# A minibinder for the acyl carrier protein of Burkholderia pseudomallei

The target is acyl carrier protein from Burkholderia pseudomallei.

Target sequence: SASPAASPPQPGDAPAPARLHAYLRDKLSQVLKLPPERIETDASFASYGVDSIMAMALITALEKELGSLPKTLFFEHESIEELGEYLLERQGQERACHASNV

Starting binder sequence: SPEMERFARELFIGLYEHLVEEKGFSREDALEVQRKLLKGEELVIEVNGKTVRFLEKMLKEVRRNRPILIEVLRELEAQ

Co-folded model of the target and the binder:
């Protein structure tokens, strides 16, 4: 089946985790060359054979749309669910740049 | 392998940058996280009330590339 192209994550009234999970599934599918339906959001990235070199490739692919990402991404976050939580929290922090003084 | 060594350097330098730029560690506290990580004994590291958690594969990467982490730590300390 064809994966729909997921929009970049956005804050809002939509179910952001589900959209982000679909986006991440699609990106993993492209890099790993697996059908998206074989990628489970709660499965460990290691179960798909993601090694250090492949983690770099995934980071590079994600950075093209999401901006700079930590090199530790796949050493701190074990699954699409965990990575999605991080990305949503990070996006919220970036948008909440309302420091009282700069 | 040279490629794996390059990746390990990028990972360890990137860890320092991530701790300082995103997780709110001071330079000295981020260096202390790296020193504790170098010991290879803890997945959850706390320094001055701030905590970072790593997956087991981070410890495996550290143990595999211990000389590289030592080099990176010395370079960062010299800044």
């Amino acid at each position: 089946s064809a994966s729909p192209a997921a929009s970049p994550p956005q804050p809002g009234d939509a179910p952001a985790p589900a959209r982000l999970h679909a986006y991440l599934r699609d990106k993993l599918s492209q890099v790993l060359k697996l059908p998206p339906e074989r990628i489970e959001t709660d499965a460990s990235f290691a179960s798909y054979g993601v090694d250090s070199i492949m983690a770099m490739a995934l980071i590079t692919a994600l950075e093209k749309e999401l901006g700079s990402l930590p090199k530790t991404l796949f050493f701190e976050h074990e699954s699409i669910e965990e990575l999605g939580e991080y990305l949503l929290e990070r996006q919220g922090q970036e948008r909440a740049c309302h420091a009282s003084n700069v | 392998s040279p490629e794996m060594e390059r990746f390990a350097r990028e990972l360890f330098i990137g860890l320092y940058e991530h701790l300082v730029e995103e997780k709110g560690f001071s330079r000295e506290d981020a260096l202390e996280v790296q020193r504790k990580l170098l010991k290879g004994e803890e997945l959850v590291i706390e320094v001055n009330g701030k905590t970072v958690r790593f997956l087991e594969k981070m410890l495996k990467e550290v143990r595999r590339n211990r000389p590289i982490l030592i080099e990176v730590l010395r370079e960062l300390e010299a800044q």

All structures and binding effects here are model predictions, so experiments might show something different.

## Helix 1 and the loop before helix 3

We begin with H18N, in the binder's first helix, and predicted affinity increases. The histidine rests against the target's P70 and makes a hydrogen bond to its E76. The smaller asparagine stays against P70 but gives up the hydrogen bond, so the contacts do not explain the gain. This variant becomes the parent, the design on which we make the next changes.

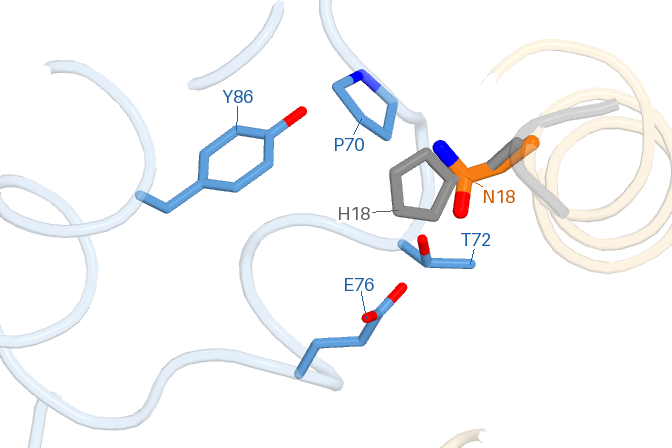
H18N beside the target's P70, T72, E76 and Y86, with the old side chain in gray, the new one in orange and target residues in blue. Throughout, dashed lines are the polar contacts of just the one model drawn; only those that persist from model to model count as bonds in the text.

Next we combine N18S, F54E and L55W, and the result is a much poorer predicted binder. In the parent, N18 touches the target's P70, strand residue F54 lies against the target's E76, and loop residue L55 covers the target's F75 through E78. The variant cannot be placed reliably on the target. A glutamate next to E76 could be repelled, and tryptophan may crowd the loop, but we cannot separate the three changes. We keep the parent.

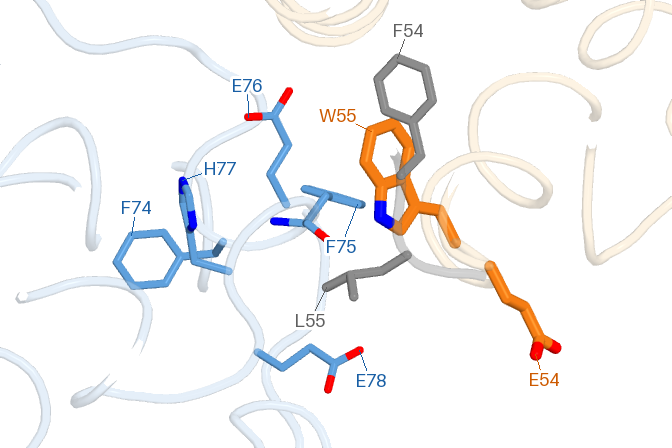
L55W and F54E alongside the target's F74 through E78.

The variant with F7Y, L55S and K57A is favored by the calculation. In helix 1, tyrosine keeps the phenylalanine's contacts with the target's S52 and M56, and exchanges F75 for I53. At position 55, the backbone hydrogen bond to the target's F75 survives. Serine covers less surface than leucine, but its hydroxyl adds hydrogen bonds to the backbone of F74 and F75. In helix 3, alanine loses the lysine's hydrogen bond to the F74 backbone, stays against F75 and picks up the target's A46.

Elsewhere, the binder's N18 leaves the target's P70 to bond with E76, and the binder's E56 gains a backbone hydrogen bond to the target's E78. The credit belongs to the set for now, and all three changes pass into the new parent.

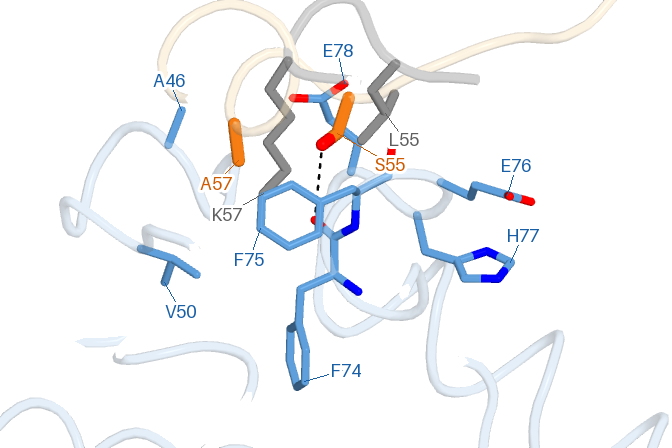
L55S and K57A near the target's A46, V50 and F74 through E78.

## Around the target's S52 and F75

A8Y, in helix 1, is predicted to be severely damaging. The alanine only grazes the target's S52, and with tyrosine there the model finds no dependable binding arrangement. Perhaps there is no room for a ring, either at the interface or within the binder's own fold. Alanine stays.

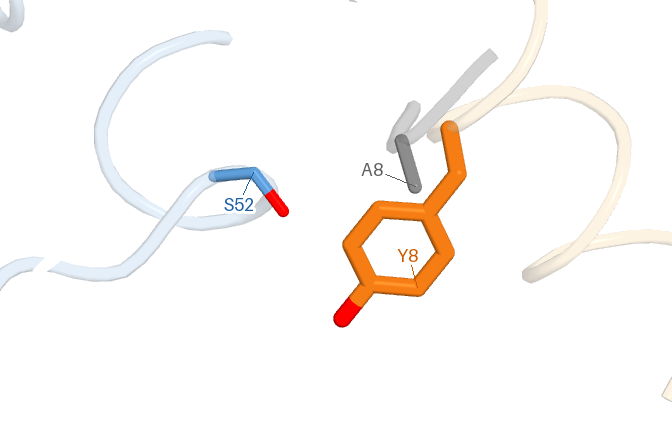
A8Y beside the target's S52.

With A57L, predicted affinity is essentially unchanged. Alanine touches the target's A46 and F75, while leucine meets V50, F74 and F75. That looks like useful hydrophobic contact, but the binder's E61 loses its hydrogen bond to the backbone of the target's S52, and its E10 leaves the target's K71. Gains and losses may cancel, and the parent stands.

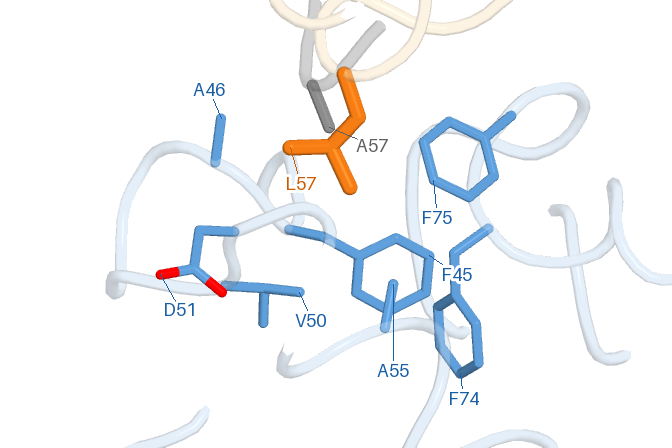
A57L among the target's F45, A46, V50, D51, A55, F74 and F75.

Now we take Y7R, L11F and A57N together, and the calculation strongly disfavors them. Arginine keeps the tyrosine's contact with the target's I53 but loses S52 and M56. Phenylalanine at 11 keeps the leucine's contacts with the target's T72 and F75 and adds S52. Asparagine at 57 retains the target's A46 and F75 and bonds to the backbone of V50 and F74, while the binder's S55 loses its own bond to F74.

So new hydrogen bonds do not guarantee a better prediction. Replacing an aromatic ring with a charge near a hydrophobic patch is one plausible cost, although no change is isolated here. None is carried forward.

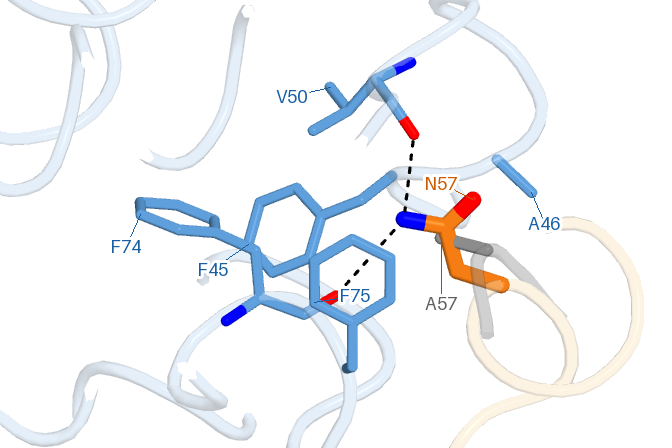
A57N with the target's F45, A46, V50, F74 and F75.

Three changes in helix 3, E56D, M58S and E61Q, make predicted affinity fall sharply. The shorter aspartate keeps the backbone hydrogen bond to the target's E78, but no longer lies against that residue. Serine at 58 still touches the target's F75 and adds a bond to its backbone, yet offers the ring far less nonpolar surface than methionine. Glutamine at 61 keeps a hydrogen bond to the target's S52, but loses the glutamate's bond to the S52 backbone and its packing against D51, S52 and F75.

The binder's L11 also shifts off the target's T72, and its N18 and F54 let go of the target's E76. The interface seems to loosen broadly, and we stay with the parent.

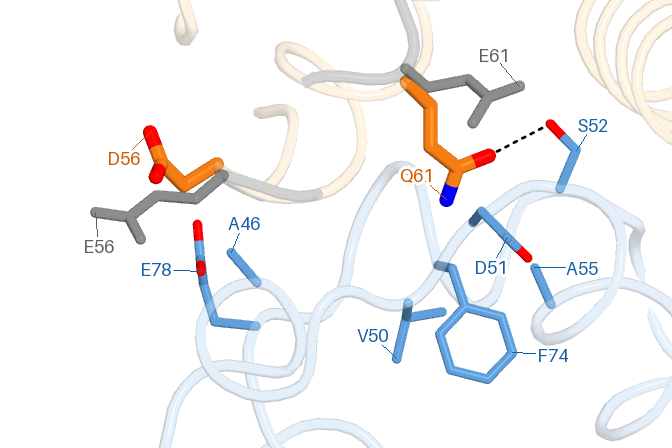
E61Q and E56D with the target's A46, V50, D51, S52, A55, F74 and E78.

Y7R and L11F return, this time with M58D, and the variant is a far poorer predicted binder. In the parent, Y7 covers the target's S52, I53 and M56, L11 meets its T72 and F75, and M58 also meets F75. The variant has no trustworthy bound structure. Two nonpolar contacts would be handed to charged side chains, which are costly to strip of water, but the blame cannot be divided. The parent is retained.

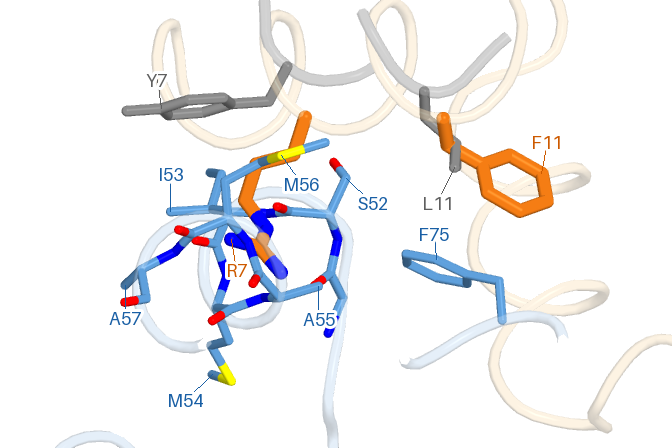
L11F and Y7R, overlaid on the parent's pose, near the target's D51 through A57 and F75.

## Helix 1 facing the target's T72

G14L, L15N and N18K together are predicted to do major damage. In the parent, G14 sits at the edge of contact with the target's T72, L15 rests against that threonine, and N18 bonds to the target's E76. A lysine might seem a good partner for E76, but the model cannot settle on a complex. Added bulk at 14 or lost hydrophobic character at 15 could disturb how the helix seats. We keep none of the three.

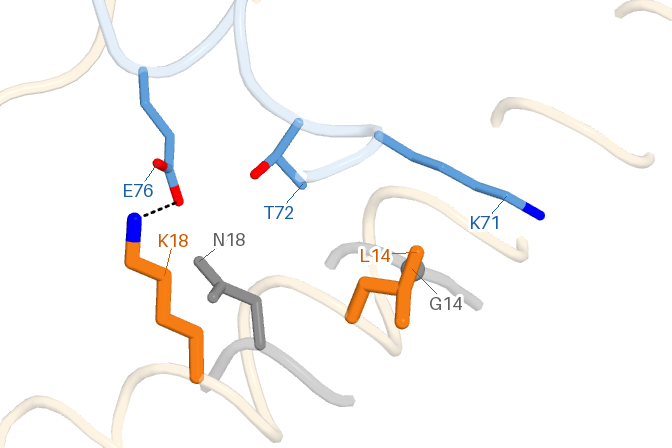
N18K and G14L near the target's K71, T72 and E76.

F12M is predicted to be tolerated, with no clear gain or loss. Neither side chain makes lasting contact with the target, and one hydrophobic residue replaces another. The parent keeps its phenylalanine.

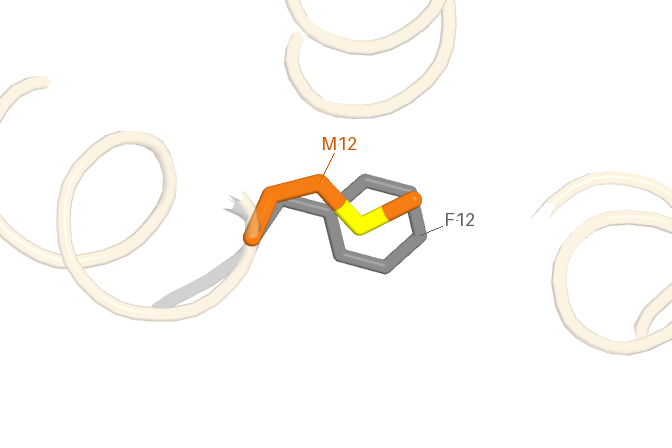
F12M, with no target residue close enough to be drawn.

## The edge at the target's E78

S55L restores the original leucine, and predicted affinity decreases. Leucine keeps the backbone-to-backbone bond with the target's F75 and spreads across F75 through E78, but it cannot make the serine's side-chain bonds to the F74 and F75 backbone. The binder's E56 also loses its backbone bond to the target's E78. This single change isolates position 55, and suggests that a small hydrogen-bonding side chain is worth more here than broader coverage. Serine stays.

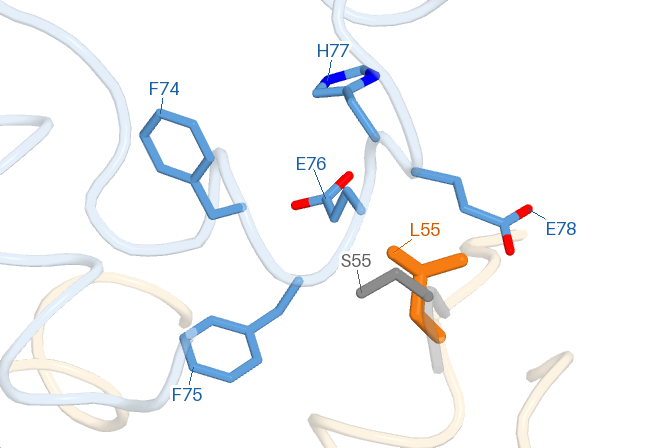
S55L against the target's F74 through E78.

L43K, in a binder loop, is predicted to be advantageous. Leucine has no persistent contact with the target, whereas lysine forms a salt bridge with its E78. The binder's E10 loses touch with the target's K71, but the new charge pair probably outweighs that. This variant is our new parent.

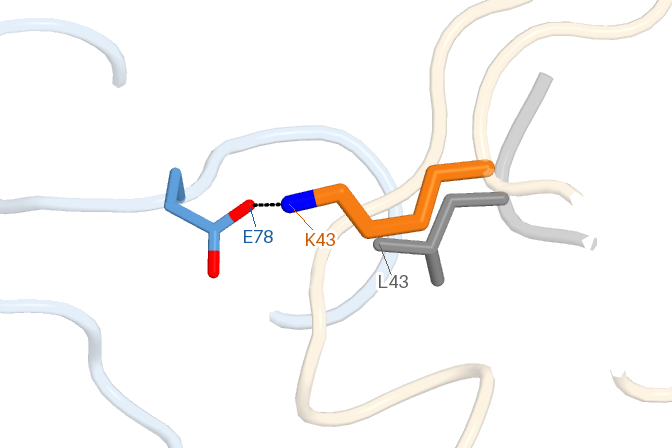
L43K and the target's E78.

On this parent we try S55L again, and it is heavily disfavored by the calculation. As before, leucine trades the serine's hydrogen bonds for wider contact. Now the salt bridge between the binder's K43 and the target's E78 disappears too, as does the contact of the binder's Y7 with the target's I53. The larger penalty suggests that serine also helps preserve the geometry that K43 needs. We keep S55.

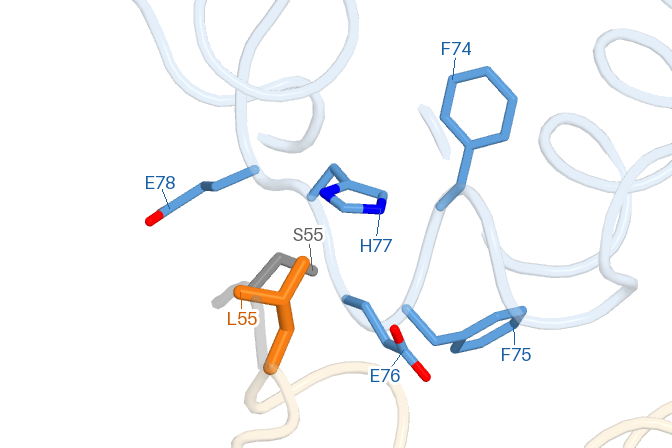
S55L in the K43 parent, beside the target's F74 through E78.

## Between the target's S52 and E76

The combination of Y7R, N18H and M58D gives a much poorer predicted binder. It replaces the ring lying on the target's S52, I53 and M56, the asparagine bonded to its E76, and the methionine against its F75. No reliable complex emerges. Every variant containing R7 fares badly in the predictions, but each carries other changes, so arginine remains only a suspect. The parent is unchanged.

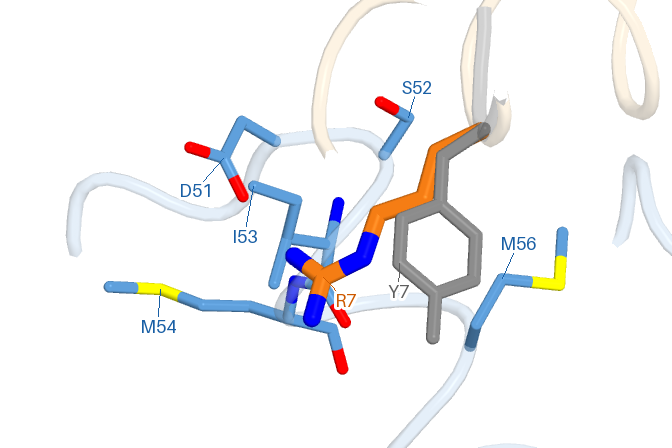
Y7R, overlaid on the parent's pose, near the target's D51, S52, I53, M54 and M56.

For A57M, predicted affinity decreases. Methionine keeps the alanine's contacts with the target's A46 and F75 and extends to F45, V50, D51 and F74. Meanwhile, the binder's Y7 and E61 both stop packing against the target's S52, and E61 loses its bond to that residue's backbone. Leucine disturbs this region less and comes out even, so extra bulk at 57 may win contacts at its neighbors' expense. Alanine remains.

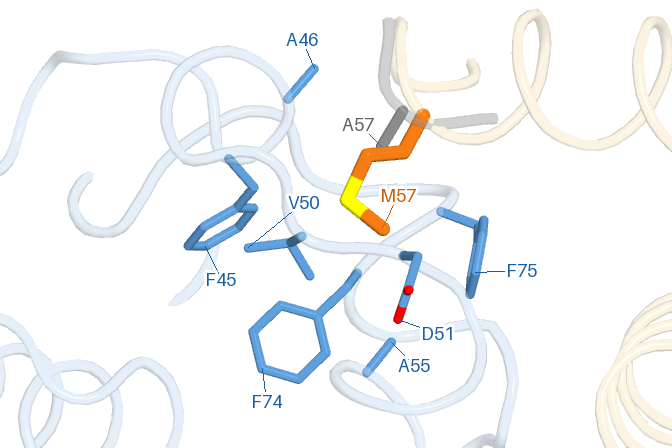
A57M among the target's F45, A46, V50, D51, A55, F74 and F75.

R53H, in the binder's second strand, is neutral in the calculation. Arginine only brushes the target's E76, and histidine is just as marginal near F75 and E76. With no salt bridge to lose, the positive charge apparently contributes little here. We leave the parent as it is.

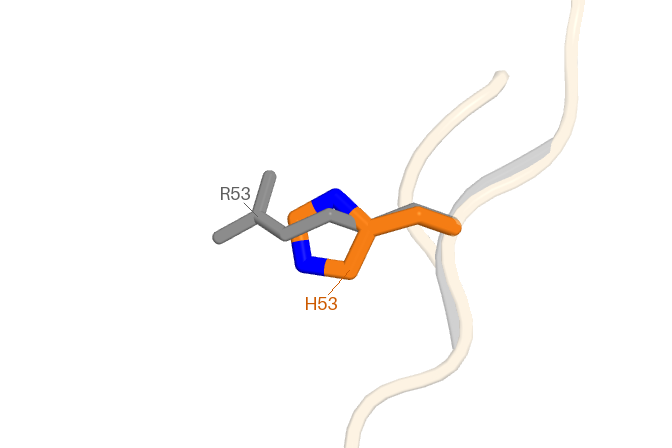
R53H, with no target residue near enough to appear.

K23F, in helix 1, brings a large drop in predicted affinity. The lysine forms a salt bridge with the target's E76, and the phenylalanine variant has no well-defined position on the target. A ring cannot pair with a carboxylate as lysine does, so losing that bridge is a likely cause. K23 stays.

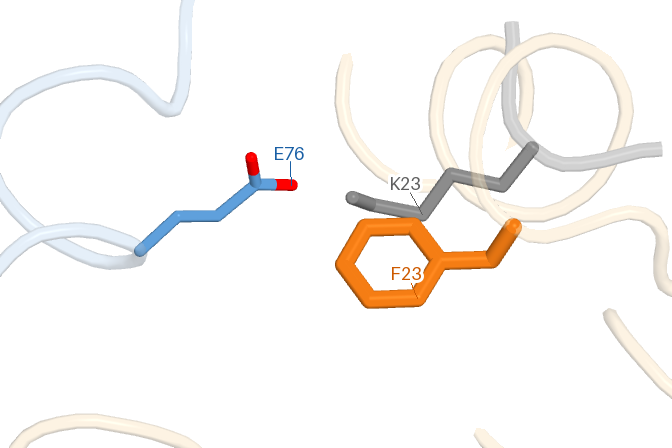
K23F and the target's E76.

E61H, in helix 3, is predicted to be damaging. Glutamate makes hydrogen bonds to both the side chain and the backbone of the target's S52, and lies against S52 and F75. Histidine keeps only the F75 contact. The carboxylate seems well suited to accepting these bonds, which fits their partial loss in the earlier variant with glutamine. We keep E61.

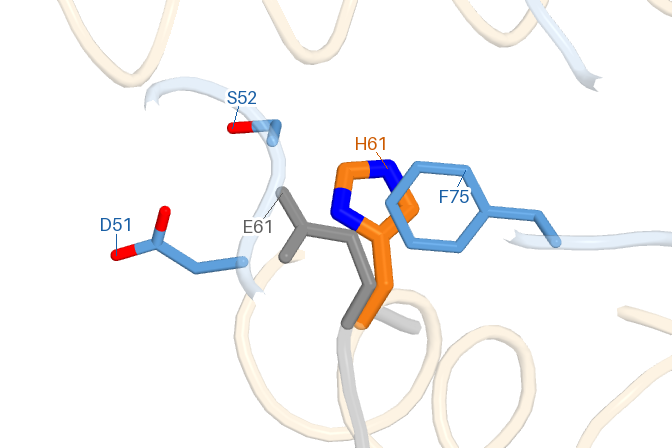
E61H near the target's D51, S52 and F75.

## The whole interface

The best design carries F7Y, H18N, L43K, L55S and K57A. It is a far better predicted binder than the starting design, and its interface is modelled with confidence.

Final binder sequence: SPEMERYARELFIGLYENLVEEKGFSREDALEVQRKLLKGEEKVIEVNGKTVRFSEAMLKEVRRNRPILIEVLRELEAQ

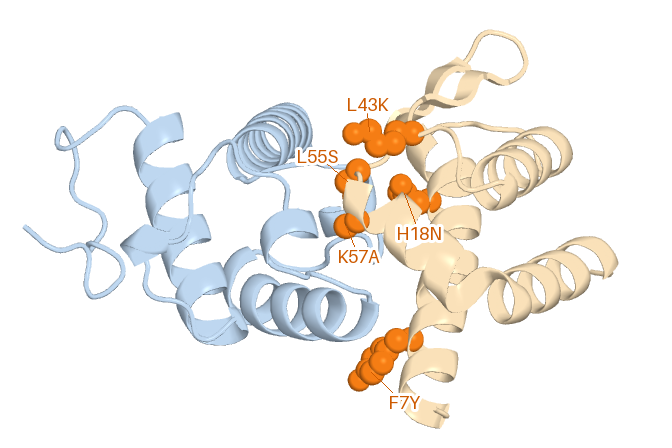
The final complex, with the target in pale blue, the binder in pale orange and side chains that differ from the start as orange spheres.

So what does this target want? The predictions favor nonpolar side chains around its F75 and T72, supplied by the binder's L11, L15, A57 and M58, and an aromatic ring at position 7 over the target's I53 and M56. They favor serine at 55, bonding to the backbone of the target's F74 and F75, and glutamate at 61, holding the target's S52. Along the acidic edge, they favor lysines at 23 and 43, paired with the target's E76 and E78 respectively, with the binder's N18 and F54 also meeting E76.

The predictions argue against a bulky ring at 8, leucine at 55, methionine at 57, and giving up the polar contacts of K23 or E61. Charges at 7 and 58 also look risky, although they appear only alongside other changes. Above all, the calculations favor side chains that leave their neighbors' hydrogen bonds and salt bridges intact, even when a larger residue would touch more of the target.